Target, a BLUF domain-containing protein from Azovibrio restrictus: MTTELIHLIYCSTATHEMSEAELLALLAVARAQNPLLRLTGMLLYGGGVFLQVLEGPAASVDMLYKKLERDPRHHSLFLLEREPIRERSFPDWSMGFHYVDTNSPAGADFAGAFSLRQPGQGLDKPDIRPGIALEILRQFARSQR

Starting antibody Fv, with heavy and light chains each numbered sequentially: VH: QVQLQESGPGLVAPSQSLSITCTVSGFSLTYHDVNWVRQPPGKGLEWLGMIWAIGSTNYNSALKSRLSISKDNSKSQVFLKMNSLHTDDTARYYCARARLGAMAYWGQGTTVTVSS VL: DIVLTQSPASLSASVGETVTITCRASGNTRFLLAWYQQKQGKSPQLLVYYTSNLADGVPSRFSGSGSGTQYSLKINSLQPDDFGSYYCQHLGNHSTFGGGTKLEIK

Structure prediction before any mutation:
Amino acid sequence: MTTELIHLIYCSTATHEMSEAELLALLAVARAQNPLLRLTGMLLYGGGVFLQVLEGPAASVDMLYKKLERDPRHHSLFLLEREPIRERSFPDWSMGFHYVDTNSPAGADFAGAFSLRQPGQGLDKPDIRPGIALEILRQFARSQR
Amino acid sequence: QVQLQESGPGLVAPSQSLSITCTVSGFSLTYHDVNWVRQPPGKGLEWLGMIWAIGSTNYNSALKSRLSISKDNSKSQVFLKMNSLHTDDTARYYCARARLGAMAYWGQGTTVTVSS
Amino acid sequence: DIVLTQSPASLSASVGETVTITCRASGNTRFLLAWYQQKQGKSPQLLVYYTSNLADGVPSRFSGSGSGTQYSLKINSLQPDDFGSYYCQHLGNHSTFGGGTKLEIK
Repeated sequence: MTTELIHLIYCSTATHEMSEAELLALLAVARAQNPLLRLTGMLLYGGGVFLQVLEGPAASVDMLYKKLERDPRHHSLFLLEREPIRERSFPDWSMGFHYVDTNSPAGADFAGAFSLRQPGQGLDKPDIRPGIALEILRQFARSQR
Repeated sequence: QVQLQESGPGLVAPSQSLSITCTVSGFSLTYHDVNWVRQPPGKGLEWLGMIWAIGSTNYNSALKSRLSISKDNSKSQVFLKMNSLHTDDTARYYCARARLGAMAYWGQGTTVTVSS
Repeated sequence: DIVLTQSPASLSASVGETVTITCRASGNTRFLLAWYQQKQGKSPQLLVYYTSNLADGVPSRFSGSGSGTQYSLKINSLQPDDFGSYYCQHLGNHSTFGGGTKLEIK
């Protein structure tokens, strides 16, 4: 029961515009801790808005979400989906990252404004599996332009 | 198939309480959020509140002191209670299931008239 | 709470015309803006979610757009079935609807 594979997708508002250093720091923590909890996912940020997909055992996902609800770096968390899944959309990513450059007219697919991405990160990578989570991320990216 | 059906009292006197039950089928309340919306005769839609799959609630700020939303997952029922009714609370009351945050599935609504 | 101001409140148009309905938000909607159609005597039906994504079964002549605080619903080549009321909605912890737009046949 507690090992059921789920995904959780939420949107939140950053308490301030996140700097590159702040984004790198939060990603470093997530990338170190998520493998220990068998978590994978993707984080999008732009225009003061976070969108995140978390995948893993239900207990691990729910525990992390409760912790995120208390994180002072964001507020107004809005849960978009929490569902059982058969397979991960981001199986090789402890936490992928994609920045939405709201000031770039050429930023249709997260053309990178700065180097927060690990090599090969992004929504168009070949090792990202299709599914509703990826579609939501693409919709968010389009809506932030 | 996803279905929602509202059941309410029809006619209620002012100062009394309103109770409406939303009975759902074709989906589980443990995975899906439910919203309540009302529409006064000839007027627009007003969001009343919601209950998350995990059981927490959010309410319309102007009505929060008078509203309560709860559910019974095992009975597939969501409940709306509104206290201290006014004639202005006369409306058609809907429950709706969110999909991806948006209300993709609506009940038929139930009309509640607040009149002495 | 985010206030949504919809305009126009009422719009007359002929079959075959293209119309645009707007929704202005008092704050950042985080792309979580939806559009609904309501025909007289019926429940609302979702048309667009997340600003620009069509709900299942919605014809491609409907399109949503916008960013920041300005959002639009465009209906190309109006059909008789398109006449009715339209509402925008902000999806959030304290959700809100716009005041509505009644689209009538000219």

All structures and binding effects described here are inferred by computation, and none has been measured.

## Variant 1: light Arg30Gly

Light Arg30Gly is predicted to diminish binding severely. In CDR-L1, the arginine lies against target Cys11 and Val49 and hydrogen-bonds to target Thr13 and the backbone of Ser76. Glycine has no side chain to offer for either packing or hydrogen bonding, and the model cannot place the variant reliably on the target. This suggests that the arginine helps anchor the antibody, and the starting design is kept.

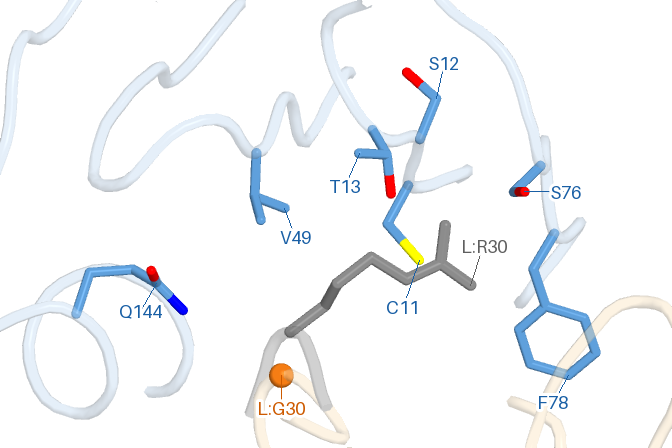
Light Arg30Gly, with the old side chain in gray, the new residue in orange and target residues, including Cys11, Thr13, Val49 and Ser76, in blue. In every panel, a dashed line is a polar contact in that particular model; a bond that most other predictions lack is treated as absent in the text.

## Variant 2: heavy Trp52Gln

With heavy Trp52Gln, the modelled interface improves. The CDR-H2 tryptophan rests on target Phe78 and Leu79, whereas glutamine only grazes target Tyr65 and Leu79. Light Tyr50 also loses its packing against target Leu80. These reduced contacts do not explain the gain, although a smaller, more flexible side chain may be easier to accommodate here. The mutation is carried forward.

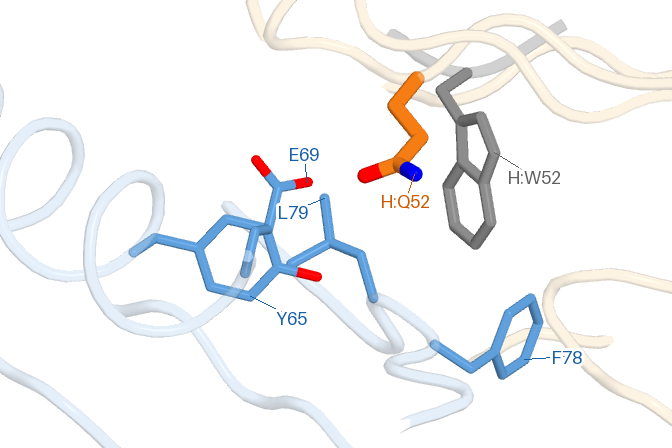
Heavy Trp52Gln beside target Tyr65, Glu69, Phe78 and Leu79.

## Variant 3: light Arg30Glu

By the model, light Arg30Glu is far less likely to bind than the best design so far. No dependable binding arrangement emerges once the arginine, with its contacts to target Cys11, Thr13, Val49 and Ser76, is replaced. Glutamate is shorter, has the opposite charge and cannot donate hydrogen bonds as arginine does. Taken with the glycine result, this suggests that the site favors a long hydrogen-bond donor. Light Arg30 stays.

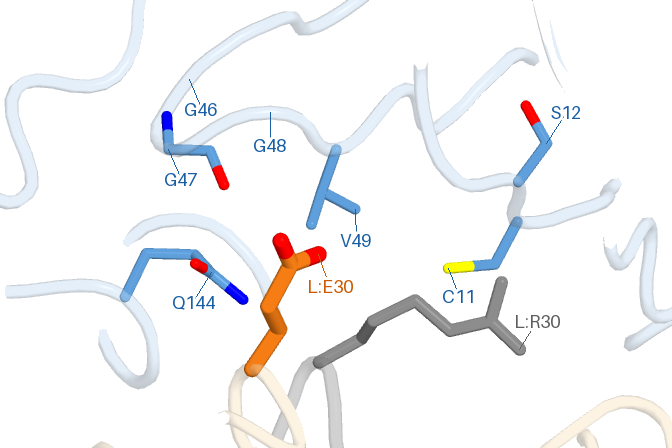
Light Arg30Glu, superimposed on the earlier design's pose, with target Cys11, Ser12, Val49 and Gln144.

## Variant 4: light Asn93Tyr

The predicted effect of light Asn93Tyr is negative. The CDR-L3 asparagine sits against target Ser76, while tyrosine makes only glancing contact with target Leu77 and Phe78. Heavy Met50 also stops packing against target Phe78. The large ring may fit poorly enough to disturb its neighbors without finding a good surface of its own. The mutation is dropped.

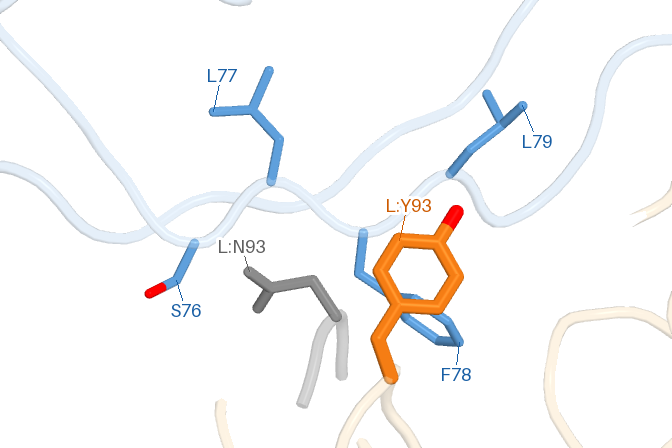
Light Asn93Tyr alongside target Ser76, Leu77, Phe78 and Leu79.

## Variant 5: light Leu32Asn

The modelled interface deteriorates sharply with light Leu32Asn. This CDR-L1 leucine nestles against a hydrophobic patch formed by target Cys11, Phe78 and Leu80. With asparagine, the antibody's placement becomes too uncertain to read new contacts. The two side chains are similar in size, so polarity is the likely problem: burying an amide against nonpolar groups strips away its water without replacing the hydrogen bonds. Leucine is retained.

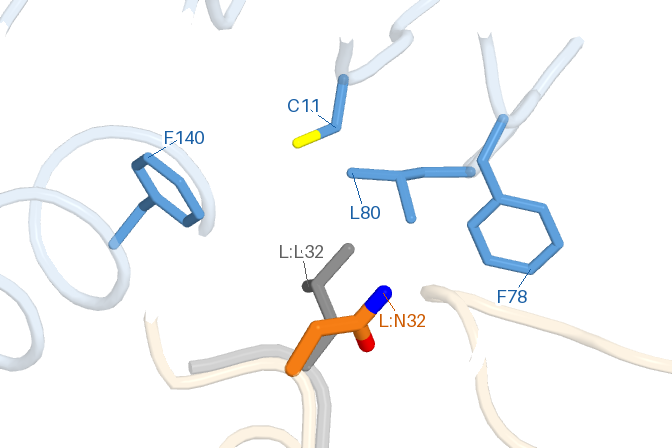
Light Leu32Asn, overlaid on the earlier design's pose, among target Cys11, Phe78, Leu80 and Phe140.

## Variant 6: heavy Asp33Asn

Heavy Asp33Asn is predicted to boost binding. In CDR-H1, aspartate only brushes target Leu79, but asparagine forms a hydrogen bond to that residue's backbone. The swap preserves shape while removing a negative charge and adding a donor group, which plausibly suits an exposed backbone carbonyl on the target strand. It joins heavy Trp52Gln in the best design so far.

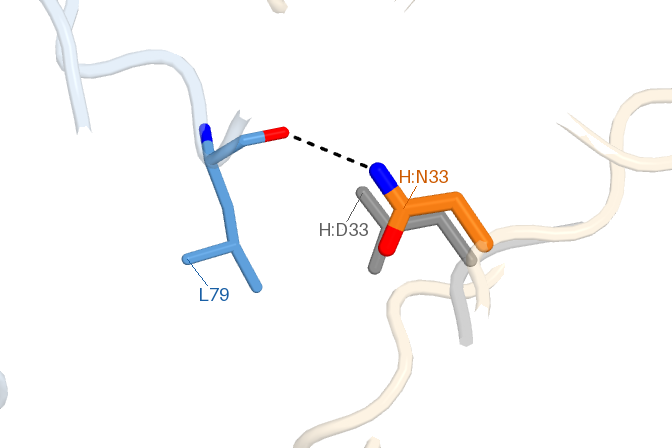
Heavy Asp33Asn next to target Leu79.

## Variant 7: heavy Ile54Val

Heavy Ile54Val leaves predicted binding essentially unchanged. The CDR-H2 isoleucine leans on target Tyr65, and valine keeps that contact while also meeting target Leu79. Both side chains are branched and hydrophobic, and either seems adequate for this surface. The added contact brings no clear benefit, so isoleucine stays.

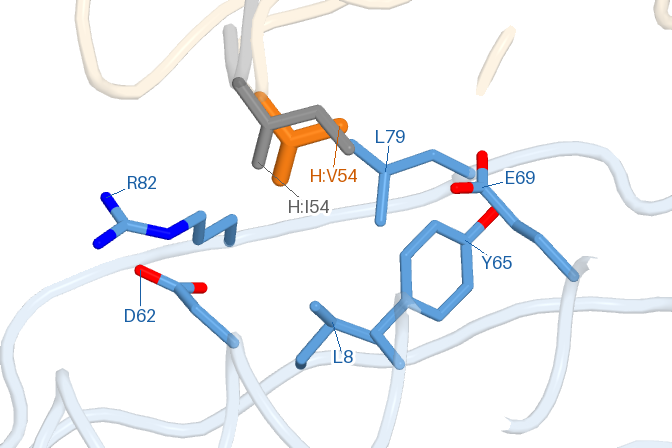
Heavy Ile54Val with target residues including Asp62, Tyr65, Leu79 and Arg82.

## Variant 8: heavy Thr30Lys

For heavy Thr30Lys, the predicted effect is about neutral. Before and after the mutation, this CDR-H1 position hydrogen-bonds to target Arg82 through its own backbone. A main-chain bond need not depend on the side chain, which probably explains why a long, charged lysine is tolerated. The mutation is not adopted.

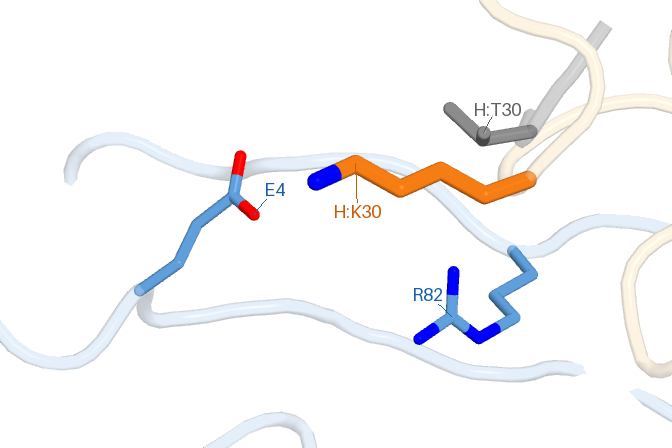
Heavy Thr30Lys near target Glu4 and Arg82.

## Variant 9: light Tyr50Trp and Asn53Ser

The variant combining light Tyr50Trp and light Asn53Ser is more likely to bind, by the model. In CDR-L2 of the best design so far, the tyrosine only skims target Leu80, Ile136 and Gln139. Tryptophan packs against all of these and reaches target Phe140 as well. Its larger ring system appears to fill the space between the strand and helix residues more fully.

At light position 53, asparagine's packing against target Gln139 gives way to a hydrogen bond from serine. Either change could contribute, and neither is tested alone. Both are carried forward, along with heavy Gln52 and Asn33.

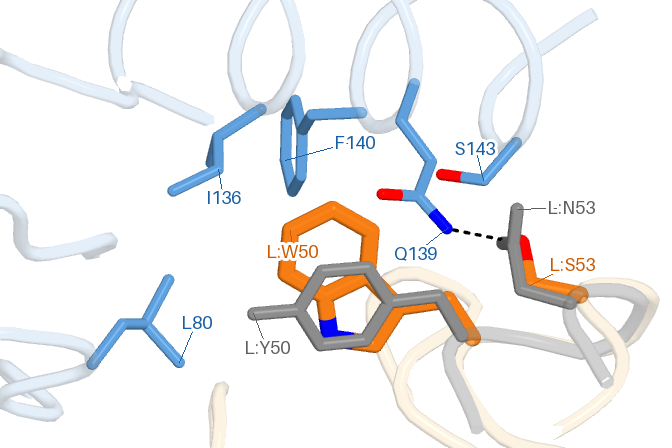
Light Tyr50Trp and Asn53Ser with target Leu80, Ile136, Gln139, Phe140 and Ser143.

## Variant 10: heavy Gly101Ser and light Gly92Tyr

Together, heavy Gly101Ser and light Gly92Tyr have a strongly negative predicted effect. The glycines, in CDR-H3 and CDR-L3 respectively, make only faint contact with target Phe78, and the heavy one also with target Leu80. Serine now packs against target Phe78. Tyrosine lies on target Cys11 and Phe78 and hydrogen-bonds to target Thr13 and the backbones of Thr13 and Ser76.

Meanwhile, light Arg30 loses its bond to the target Ser76 backbone and its own backbone bond to target Gln144. Light Phe31 shifts from target Gln144 to Phe140. The tyrosine may be competing for the arginine's site, so that the new contacts cost more than they bring, but the effects of the two mutations cannot be separated. Both glycines are kept.

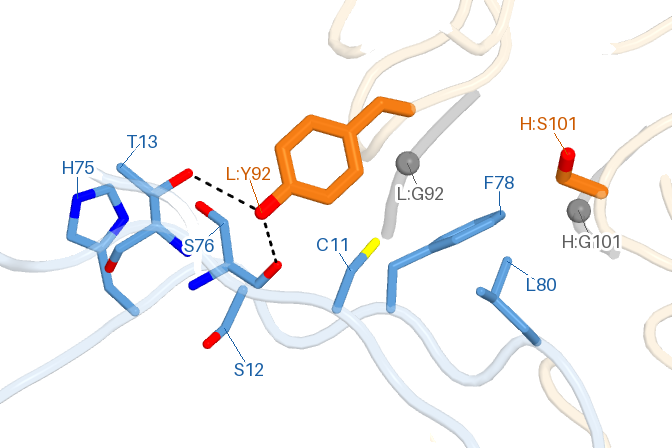
Light Gly92Tyr and heavy Gly101Ser with target residues including Cys11, Thr13, Ser76, Phe78 and Leu80.

## Variant 11: heavy Ala53Leu

Heavy Ala53Leu makes the antibody less likely to bind, by the model. The CDR-H2 alanine fits against target Arg82, whereas leucine contacts target Leu79 instead. Heavy Gln52 loses its own packing on that residue, heavy Thr30 loses its backbone bond to target Arg82, and heavy Tyr31 comes away from target Glu83. Light Asn93 gains a hydrogen bond to the target Leu77 backbone, which apparently does not compensate. The larger side chain may nudge the heavy-chain loops out of position, and alanine stays.

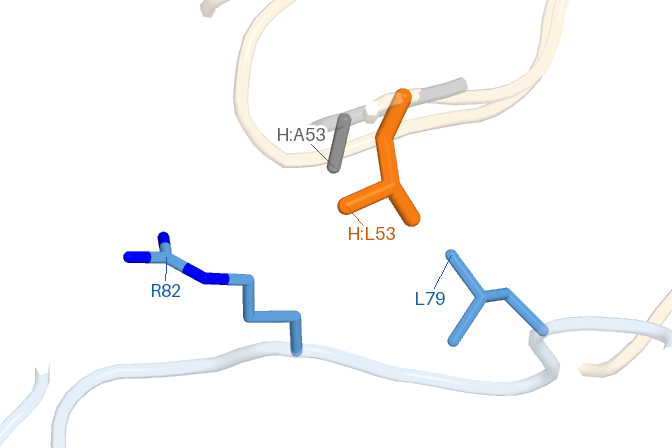
Heavy Ala53Leu beside target Leu79 and Arg82.

## Variant 12: light Arg30Gly and Asn93Ser

Pairing light Arg30Gly with light Asn93Ser is predicted to diminish binding. Glycine preserves the main-chain bond to target Gln144 but gives up the arginine's contacts with target Thr13, Val49 and Ser76. Serine rests against target Ser76, as asparagine does. Elsewhere, heavy Gln52 trades its packing on target Leu79 for a hydrogen bond to that residue's backbone.

The missing arginine is the likelier cause, given variant 1. The decline is milder this time, perhaps because of the mutations adopted since then or the accompanying serine. Neither mutation is kept.

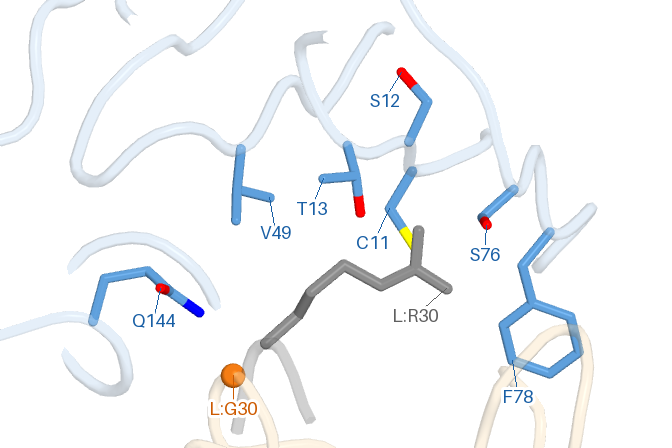
Light Arg30Gly with target residues including Thr13, Val49, Ser76 and Gln144.

## Variant 13: light Phe31Leu and Tyr49Arg

With light Phe31Leu and light Tyr49Arg, the modelled interface deteriorates greatly. In CDR-L1, leucine keeps the phenylalanine's contacts with target Ser143 and Gln144 and adds target Phe140. The framework tyrosine both packs against and hydrogen-bonds to target Gln139, while arginine finds no lasting partner on the target.

Light Leu32 gains packing against target Phe78 and Leu80, but light Arg30 loses its backbone bond to target Gln144. A looser hold on the target helix is a plausible explanation, although neither mutation can be singled out. Both are discarded.

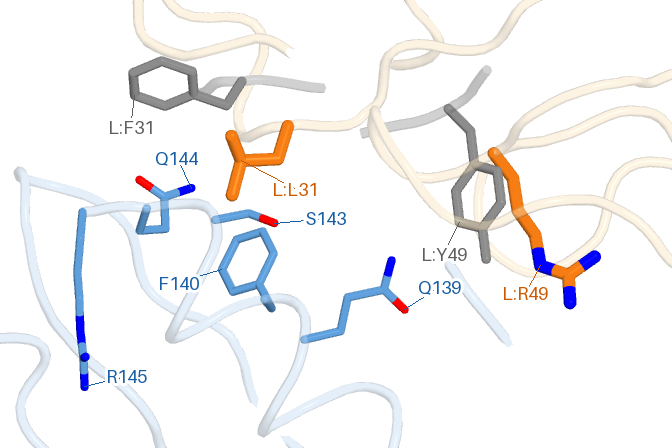
Light Phe31Leu and Tyr49Arg alongside target Gln139, Phe140, Ser143, Gln144 and Arg145.

## Variant 14: heavy Ala53Asp

Heavy Ala53Asp has a negative predicted effect. Alanine's packing against target Arg82 is replaced by marginal contact with target Leu79 and Arg82, and no salt bridge appears despite the opposite charges. As with leucine here, heavy Thr30, Tyr31 and Gln52 lose their respective contacts with target Arg82, Glu83 and Leu79, while light Asn93 gains a bond to the target Leu77 backbone. The same disruption from a hydrophobic and a charged residue suggests that size is the constraint. Alanine is retained.

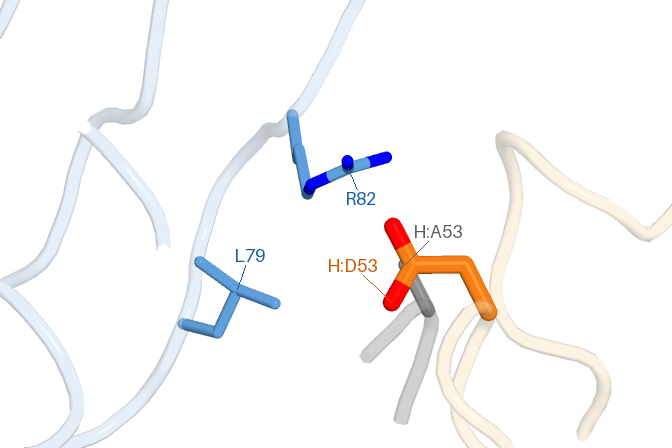
Heavy Ala53Asp next to target Leu79 and Arg82.

## The resulting design

The best design overall is variant 9, carrying heavy Trp52Gln and Asp33Asn with light Tyr50Trp and Asn53Ser. By the model, it is far more likely to bind than the starting design, and its interface is predicted with confidence.

Final sequence: VH: QVQLQESGPGLVAPSQSLSITCTVSGFSLTYHNVNWVRQPPGKGLEWLGMIQAIGSTNYNSALKSRLSISKDNSKSQVFLKMNSLHTDDTARYYCARARLGAMAYWGQGTTVTVSS VL: DIVLTQSPASLSASVGETVTITCRASGNTRFLLAWYQQKQGKSPQLLVYWTSSLADGVPSRFSGSGSGTQYSLKINSLQPDDFGSYYCQHLGNHSTFGGGTKLEIK

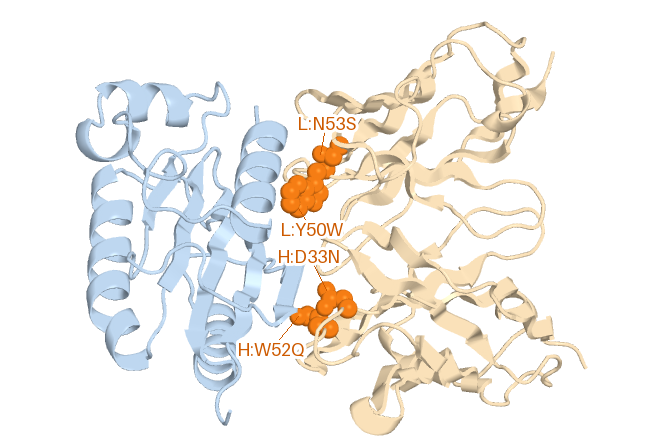
The whole final complex, with the target in pale blue, the antibody in pale orange and the side chains that differ from the start as orange spheres.

## What this target wants from a binder

On the light chain, the predictions favor arginine at position 30, reaching target Thr13, Val49 and Ser76, and a hydrophobic leucine at 32, which meets target Phe140 in the final complex. Light Trp50 and Ser53 are favored as a pair, with the large ring covering target Leu80, Ile136 and Phe140 and the small hydroxyl bonding to target Gln139. Light Phe31 and Tyr49 also line this helix, though their importance is tested only jointly.

On the heavy chain, the predictions favor neutral amides near target Leu79: asparagine at 33 to bond with the backbone, and glutamine over tryptophan at 52. A small alanine suits heavy 53, against target Arg82. Heavy 54 accepts isoleucine or valine, and heavy 30, which makes its contact through the backbone, accepts threonine or lysine.

The predictions disfavor glycine or glutamate at light 30, a polar amide at light 32, a bulky ring at light 93 and larger residues at heavy 53. They also weigh against the tested joint replacements of light Phe31 and Tyr49, and of heavy Gly101 and light Gly92, where new contacts come at the expense of established hydrogen bonds.